A minibinder against a cyanophycin synthase-like domain

The starting design was an 80-residue minibinder that laid a four-stranded sheet against its target, a cyanophycin synthase-like N-terminal domain-containing protein from Coriobacteriales. All structures and outcomes here were predicted by computer, and none was tested experimentally.

Target sequence: MAQMIEFKKISVGPQYLTARIHIGDGYPVMTDEDLEATTRIWRLMPQIANHVCVGDGGKTFRDVMGATDVAHLLEHVTVELMARTNLGPDISYGRTRADDSAQRTYIVQLDCPDDVLCVGALSSAAWTLQWAFDGGGEPEPDIEAIVSGLLALVQRVDQDDHGNTPEHPENGQLQESEEPAPNPEDSDTISFDQAKD

Starting design: MVPVELGGEILYYYFKRFEFKGKRYALMAIILNATEEQAEEEAEELEEELEELAEELEEDEDYLIIIKFVEYDEDDEELQ

Computed backbone of the complex, before any changes:
């Protein structure tokens, strides 16, 4: 099977994750070219129909989901997965636009409260769309299992980042200050423009 | 490595950050149809590939993330 969602570049800034994606040549770029695939997604996550489409002038996704960019569907699936974890703000937004520089290429921008959560949800959404547009079948995405996996992933990475560093000055007798996580955590307060400071 | 069970099959989520020359990178991998040992081996290989790529990248972005899908079964190797 050819890959449907090709991630060309993913960058994280102070507020947003931005993904440049290409829709594989064998797949439709618009949902009206395969409504059964969109229906498979809707049956897994009917709540996406209630999302507000900020990039579409404030319409809900129900109004457009029958004939919109597949990249736009990807955005809403990603936002729904993030919402079900209850880790981010009550309302999180995305927006999608065509990339003028290439055919079948789109820019998906997502509010990014946590890089692990946001990219985990985005990659899981891409896998889910792949399943839907390949005609469904097994393994069928289990949305609750995916959400639980995203929660576990965020917690695992948080434990690696925080559990390795004592809060007191130096080693409280454990050596976690030597862990290979040289990065600051990626909270909303993290500086993404370190070279500018 | 986080297992996600889907109808008797398991996929693995893997996320790892690193820095190289003052810029941040991360790998997000979804690994399908693998044992836990195979998924760990694949994650190590992907990390090595990303580190080599980071040495060659000329991007201006401060934080780049790479998503990889890997499947160990012949019936759908095009998922990665």
């Amino acid at each position: 099977m050819a890959q449907m969602i090709e991630f060309k570049k993913i960058s994280v800034g102070p507020q947003y994750l931005t993904a440049r994606i290409h829709i594989g040549d064998g797949y439709p770029v618009m949902t009206d070219e395969d409504l059964e695939a969109t229906t498979r997604i809707w049956r897994l996550m009917p709540q996406i129909a209630n999302h507000v489409c900020v990039g579409d002038g404030g319409k809900t996704f129900r109004d457009v989901m029958g004939a919109t960019d597949v990249a736009h569907l990807l955005e809403h699936v990603t936002v729904e997965l993030m919402a079900r974890t209850n880790l981010g703000p009550d309302i999180s937004y995305g927006r999608t636009r065509a990339d003028d520089s290439a055919q079948r290429t789109y820019i998906v921008q997502l509010d990014c409260p946590d890089d692990v959560l946001c990219v985990g949800a985005l990659s899981s959404a891409a896998w889910t769309l792949q399943w839907a547009f390949d005609g469904g079948g097994e393994p069928e995405p289990d949305i609750e299992a995916i959400v639980s996996g995203l929660l576990a992933l965020v917690q695992r990475v948080d434990q690696d980042d925080h559990g390795n560093t004592p809060e007191h000055p130096e080693n409280g007798q454990l050596q976690e200050s030597e862990e290979p996580a040289p990065n600051p955590e990626d909270s909303d307060t993290i500086s993404f423009d370190q070279a500018k400071d | 490595m986080v297992p996600v069970e889907l109808g008797g099959e398991i996929l693995y989520y893997y996320f790892k950050r690193f820095e190289f020359k003052g810029k941040r990178y991360a790998l997000m991998a979804i690994i399908l149809n693998a044992t836990e040992e195979q998924a760990e081996e694949e994650a190590e290989e992907l990390e090595e590939e990303l580190e080599e790529l980071a040495e060659e990248l000329e991007e201006d972005e401060d934080y780049l993330i790479i998503i990889k899908f890997v499947e160990y079964d012949e019936d759908d190797e095009e998922l990665q």

The binder's fourth strand paired with a target strand, with backbone hydrogen bonds from Y63 to target V12 and from I65 to target I10. The face of the sheet, including V2, V4, L11, Y13, F15, M28 and I30, covered a largely hydrophobic stretch of the target's helices. Binder R17 formed salt bridges with target D115 and D161, and binder E61 with target K9.

The M28F swap, in the binder's third strand, was predicted to diminish binding. Methionine had rested against target V119, G120 and L153, and phenylalanine kept these while also reaching S123. The added contact did not help, perhaps because a rigid ring fitted less easily against the helices than a flexible chain. The starting design remained the baseline.

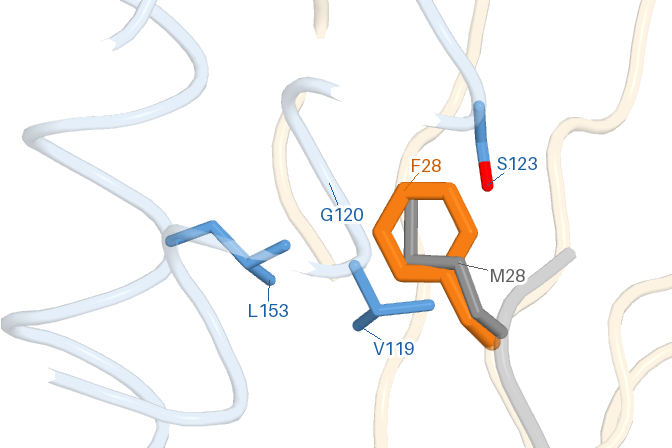
M28F near target V119, G120, S123 and L153, with the old side chain in gray, the new one in orange and target residues in blue. These views use one predicted model apiece and draw its polar contacts as dashes; the text goes by what most predictions agree on, which may be fewer bonds.

With F69L, in the fourth strand, the modelled interaction was essentially unchanged. The ring had lain against target F7 and S123, whereas leucine only grazed Q3, S123, A126 and W127. Some contacts elsewhere lapsed without evident cost, including the backbone bond from binder Y63 to target V12. The swap was not kept.

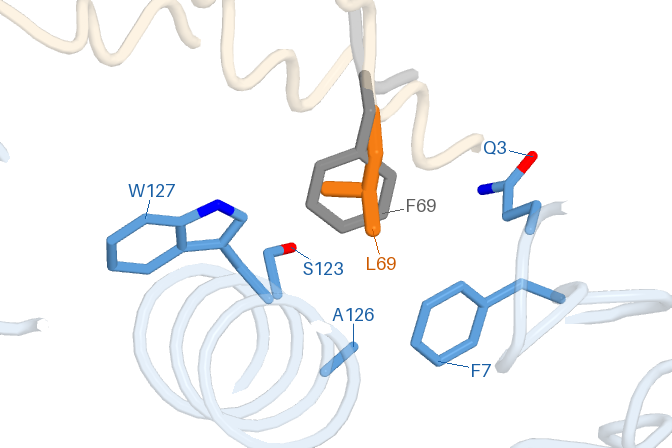
F69L among target Q3, F7, S123, A126 and W127.

The L11M mutant, altered in the second strand, was a better predicted binder and became the baseline. Leucine and methionine both leaned on target W127, so the contacts alone did not explain the gain. A flexible chain with a polarizable sulfur may have settled more comfortably against the indole ring.

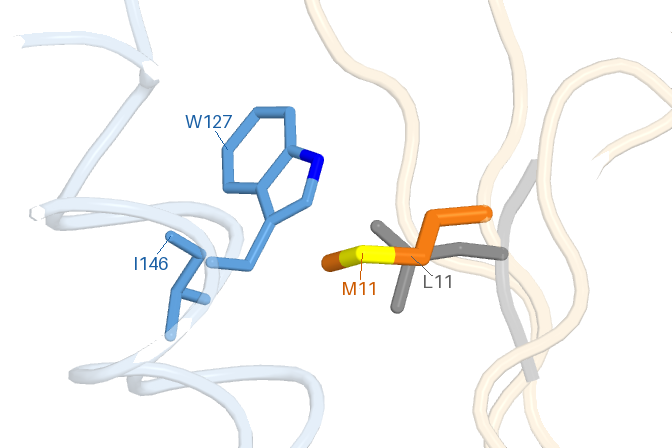
L11M beside target W127 and I146.

The modelled interaction got weaker with E61F, in the loop before the fourth strand. Glutamate had paired with target K9 and touched S11, but phenylalanine found no lasting partner. The binder shifted, its L64 left target K9 and S11, and its Y63 lost the backbone bond to target V12. New contacts elsewhere, including one from binder M1 to target R156, apparently did not compensate.

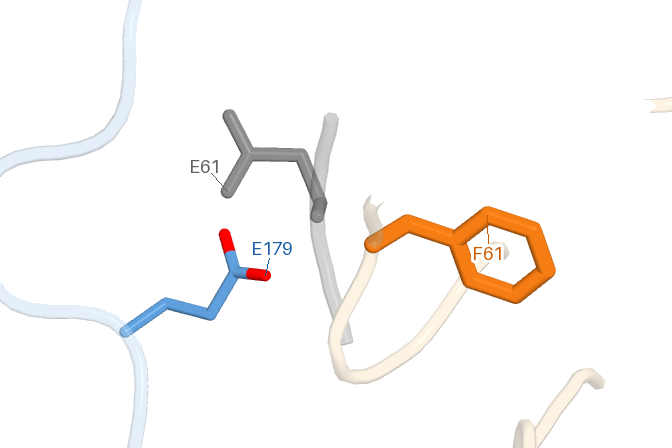
E61F near target E179, with the old binder overlaid on the new pose.

M28V left predicted binding about where it was and was not carried forward. The shorter valine still reached target V119 but not G120 or L153, and binder F15 came away from target V119. Methionine's longer reach therefore seemed dispensable.

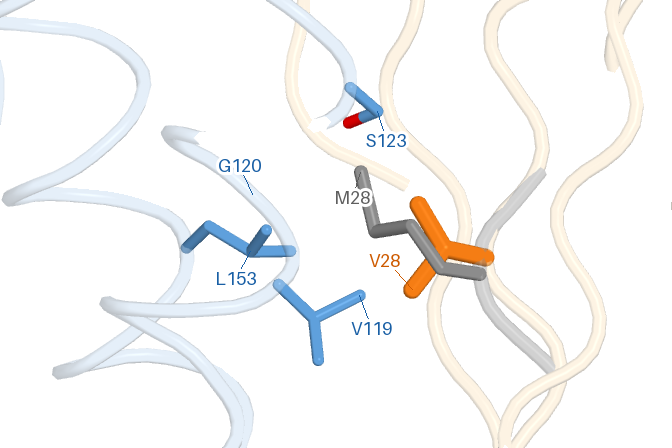
M28V with target V119, G120, S123 and L153.

R17I, in the second strand, made a far poorer predicted binder. Arginine had bridged the acidic target residues D115 and D161, which a short, uncharged isoleucine cannot do. The mutant could not be placed reliably on the target, so its contacts were uncertain, but the missing charge pairing was a likely cause.

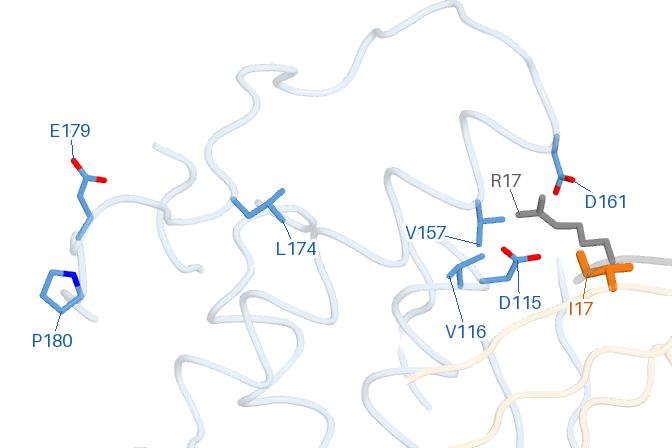
R17I with target residues including D115, V116, V157 and D161.

Q80N, at the binder's C-terminus, was predicted to boost binding. Neither glutamine nor the shorter asparagine held a persistent contact with the target, so the interface offered no direct explanation. The swap was kept, and the baseline became L11M/Q80N.

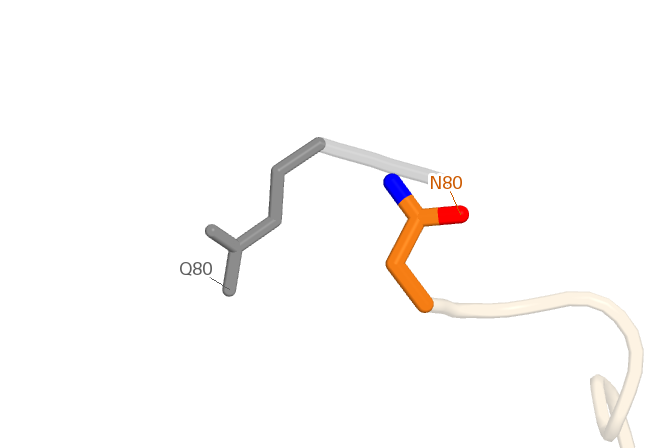
Q80N, with the old binder overlaid on the new pose and no target residue near enough to draw.

L64F, in the fourth strand, weakened the modelled interaction relative to that baseline. Phenylalanine lay against target K9 and S11 just as leucine had. However, binder E59 and E61 lost contact with target K9, and the E61 salt bridge broke. The ring may have crowded the lysine away from the acidic loop.

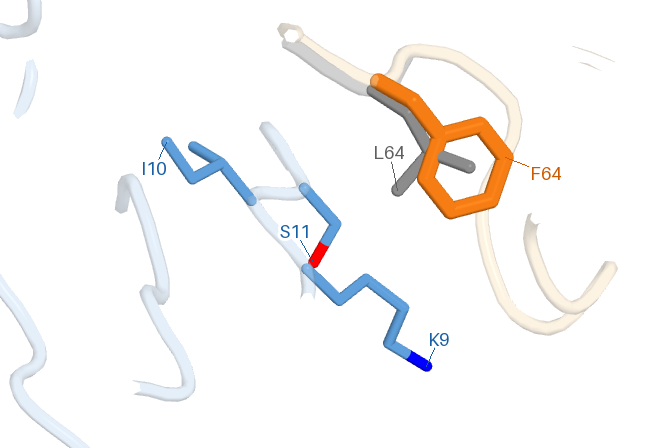
L64F beside target K9, I10 and S11, with the old binder overlaid on the new pose.

The E61T mutant was a poorer predicted binder than the baseline. Threonine merely brushed target S11 and could not replace the salt bridge to target K9, which also lost its close contact with binder E59. A small polar residue had now fared like a large aromatic one, pointing to the missing charge.

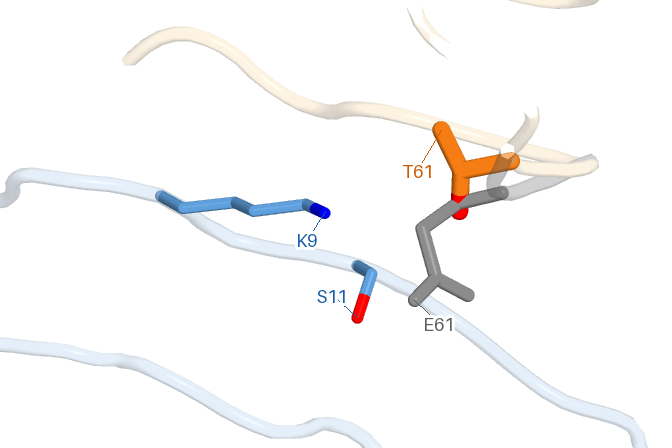
E61T next to target K9 and S11.

Reversing a charge in the binder's second strand with E9K made no appreciable difference to predicted binding, and glutamate stayed. Either side chain rested on target P139. That contact probably used the aliphatic stem the two residues share, leaving the charged tip unimportant.

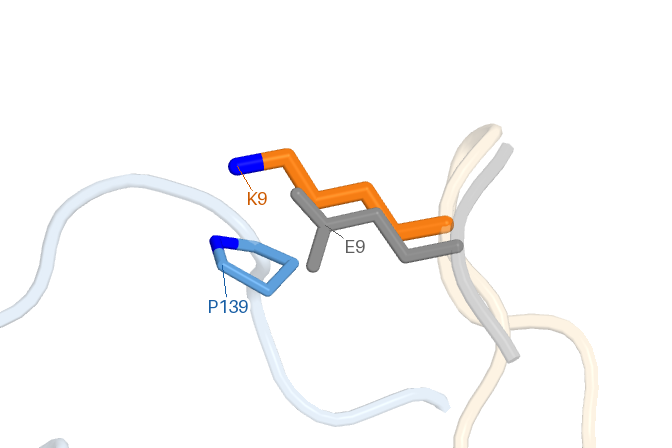
E9K against target P139.

Y63I, in the fourth strand, was predicted to diminish binding sharply. The backbone bond to target V12 survived, but isoleucine lost tyrosine's side-chain packing against target V12 and D115 and its hydrogen bond to D115. Binder E59 and E61 also lost contacts with target K9. Strand pairing alone seemed insufficient here without the long ring and its hydroxyl.

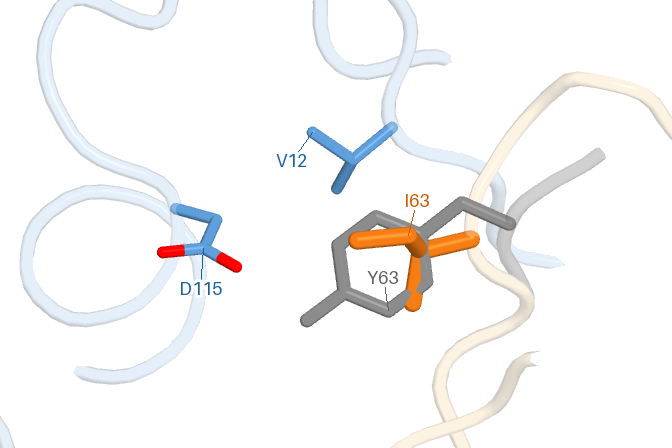
Y63I with target V12 and D115.

With R17Q, the modelled interaction became much weaker. Glutamine hydrogen-bonded to target D115, but the salt bridges to D115 and D161 were gone, as was the one from binder E59 to target K9. Together with R17I, this suggested that the acidic patch called for a long, positively charged side chain and that polarity alone fell short.

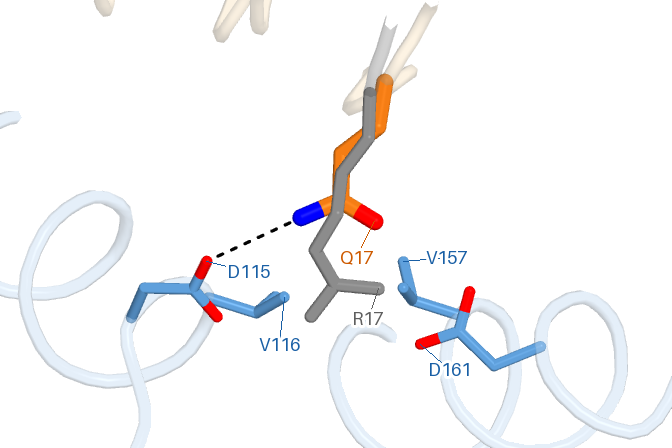
R17Q facing target D115, V116, V157 and D161.

E61Q gave a poorer predicted binder. Glutamine is close to glutamate in size, yet it only skimmed target K9 and S11 and made no salt bridge. The binder shifted, and its E59 no longer lay against target K9. Of the swaps at this position, this one argued most directly that the negative charge mattered.

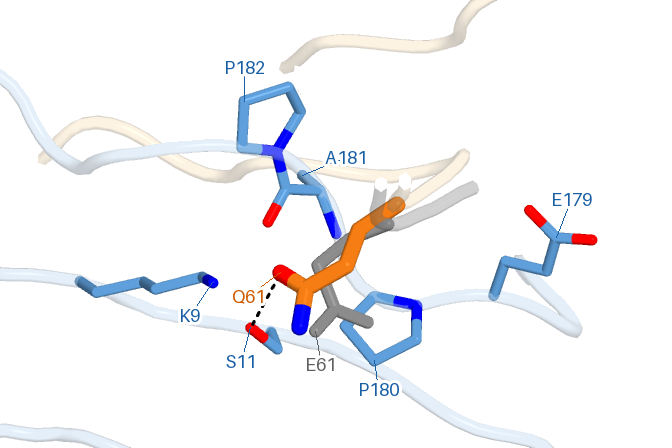
E61Q near target K9, S11 and E179 to P182, with the old binder overlaid on the new pose.

Predicted binding held roughly steady with L64M, so the baseline kept leucine. Methionine stayed on target S11 and gave up target K9. Unlike phenylalanine, it spared the acidic loop's contacts with that lysine, which may explain why it was tolerated.

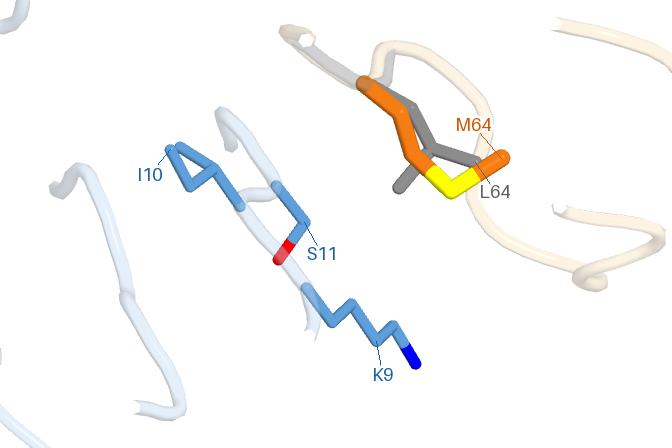
L64M alongside target K9, I10 and S11.

The M28T mutant was on a par with the baseline as a predicted binder and was set aside. Like valine, threonine retained target V119 and dropped G120 and L153, while binder I67 lost touch with target V119. The position appeared to accept smaller side chains, even a polar one, more readily than a bulky ring.

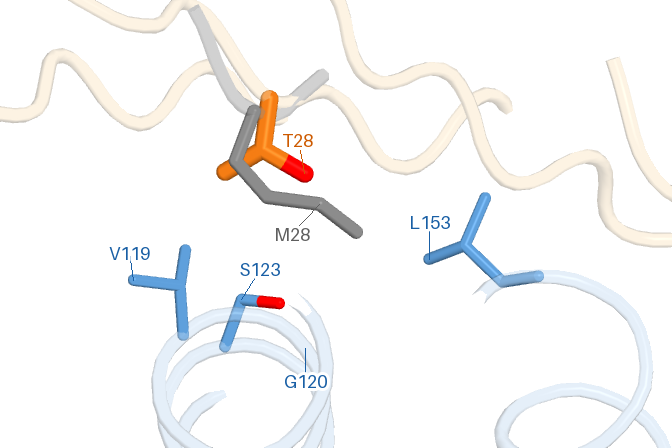
M28T near target V119, G120, S123 and L153.

F69W was predicted to diminish binding. In this baseline phenylalanine sat on target S123, whereas tryptophan met target Q3 and A126 instead, and neighboring binder I67 also lost target S123. Since the smaller leucine had been tolerated, the indole may have been too large to sit here without disturbing its neighbor.

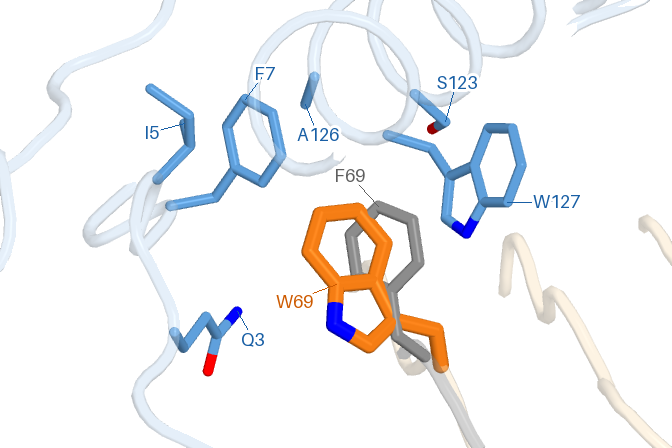
F69W among target Q3, I5, F7, S123, A126 and W127.

The modelled interaction grew weaker with F15M, in the second strand. Methionine kept target V116, V119 and V157 but lost L153, and the binder moved, bringing its L6 onto target P141 and its M28 onto target S123. The broad, rigid ring probably filled this hydrophobic patch better than a narrow chain.

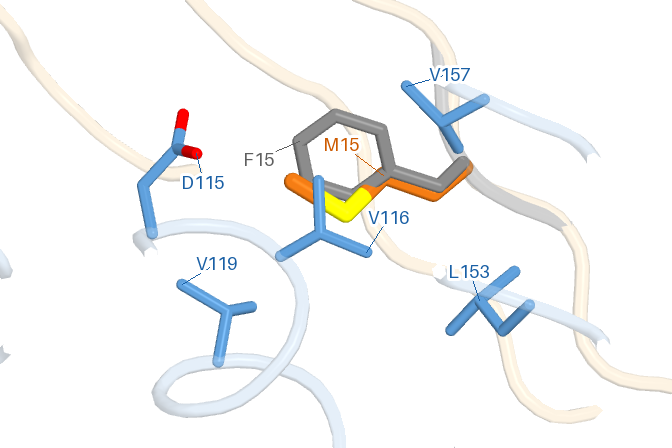
F15M with target D115, V116, V119, L153 and V157, with the old binder overlaid on the new pose.

I67V, in the fourth strand, had little effect on predicted binding and was not adopted. With one methyl group less, valine still touched F7 and I10 on the target's strand but no longer reached V119 or S123 on its helix. Those helix contacts seemed to contribute little.

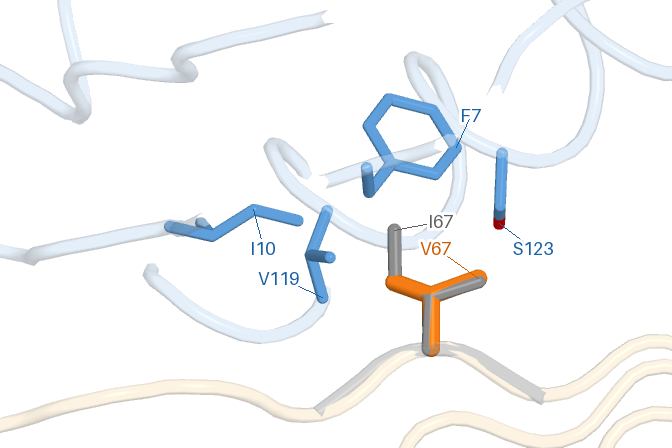
I67V beside target F7, I10, V119 and S123.

The best design overall was L11M/Q80N, a far better predicted binder than the starting design, with a confidently modelled interface.

Final design: MVPVELGGEIMYYYFKRFEFKGKRYALMAIILNATEEQAEEEAEELEEELEELAEELEEDEDYLIIIKFVEYDEDDEELN

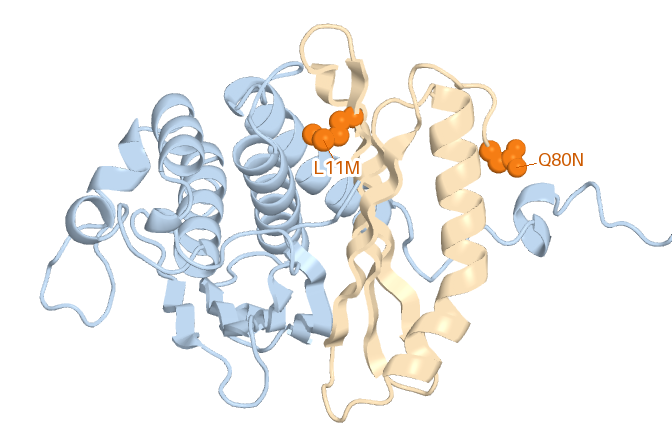
The final complex, with the target in pale blue, the binder in pale orange and binder M11 and N80 as orange spheres.

For this target, the predictions favored a sheet that paired with target I10 and V12 through the backbone of binder I65 and Y63 while covering the helices with hydrophobic side chains. The most sensitive binder positions tested were 17, which needed arginine's reach and positive charge for target D115 and D161, and 63, where tyrosine both packed and hydrogen-bonded against target D115. The predictions also favored a negative charge at binder position 61 opposite target K9, an aromatic ring at 15 against target V116, V119, L153 and V157, and methionine at 11 on target W127. Asparagine was preferred at 80 for reasons the contacts did not reveal.

There was latitude for smaller residues at binder positions 28, 67 and 69, for methionine at 64 and for either charge at 9. The changes to avoid, according to the predictions, were neutralizing 17 or 61, replacing the rings at 15 or 63 with aliphatic chains, and introducing bulkier aromatics at 28, 64 or 69.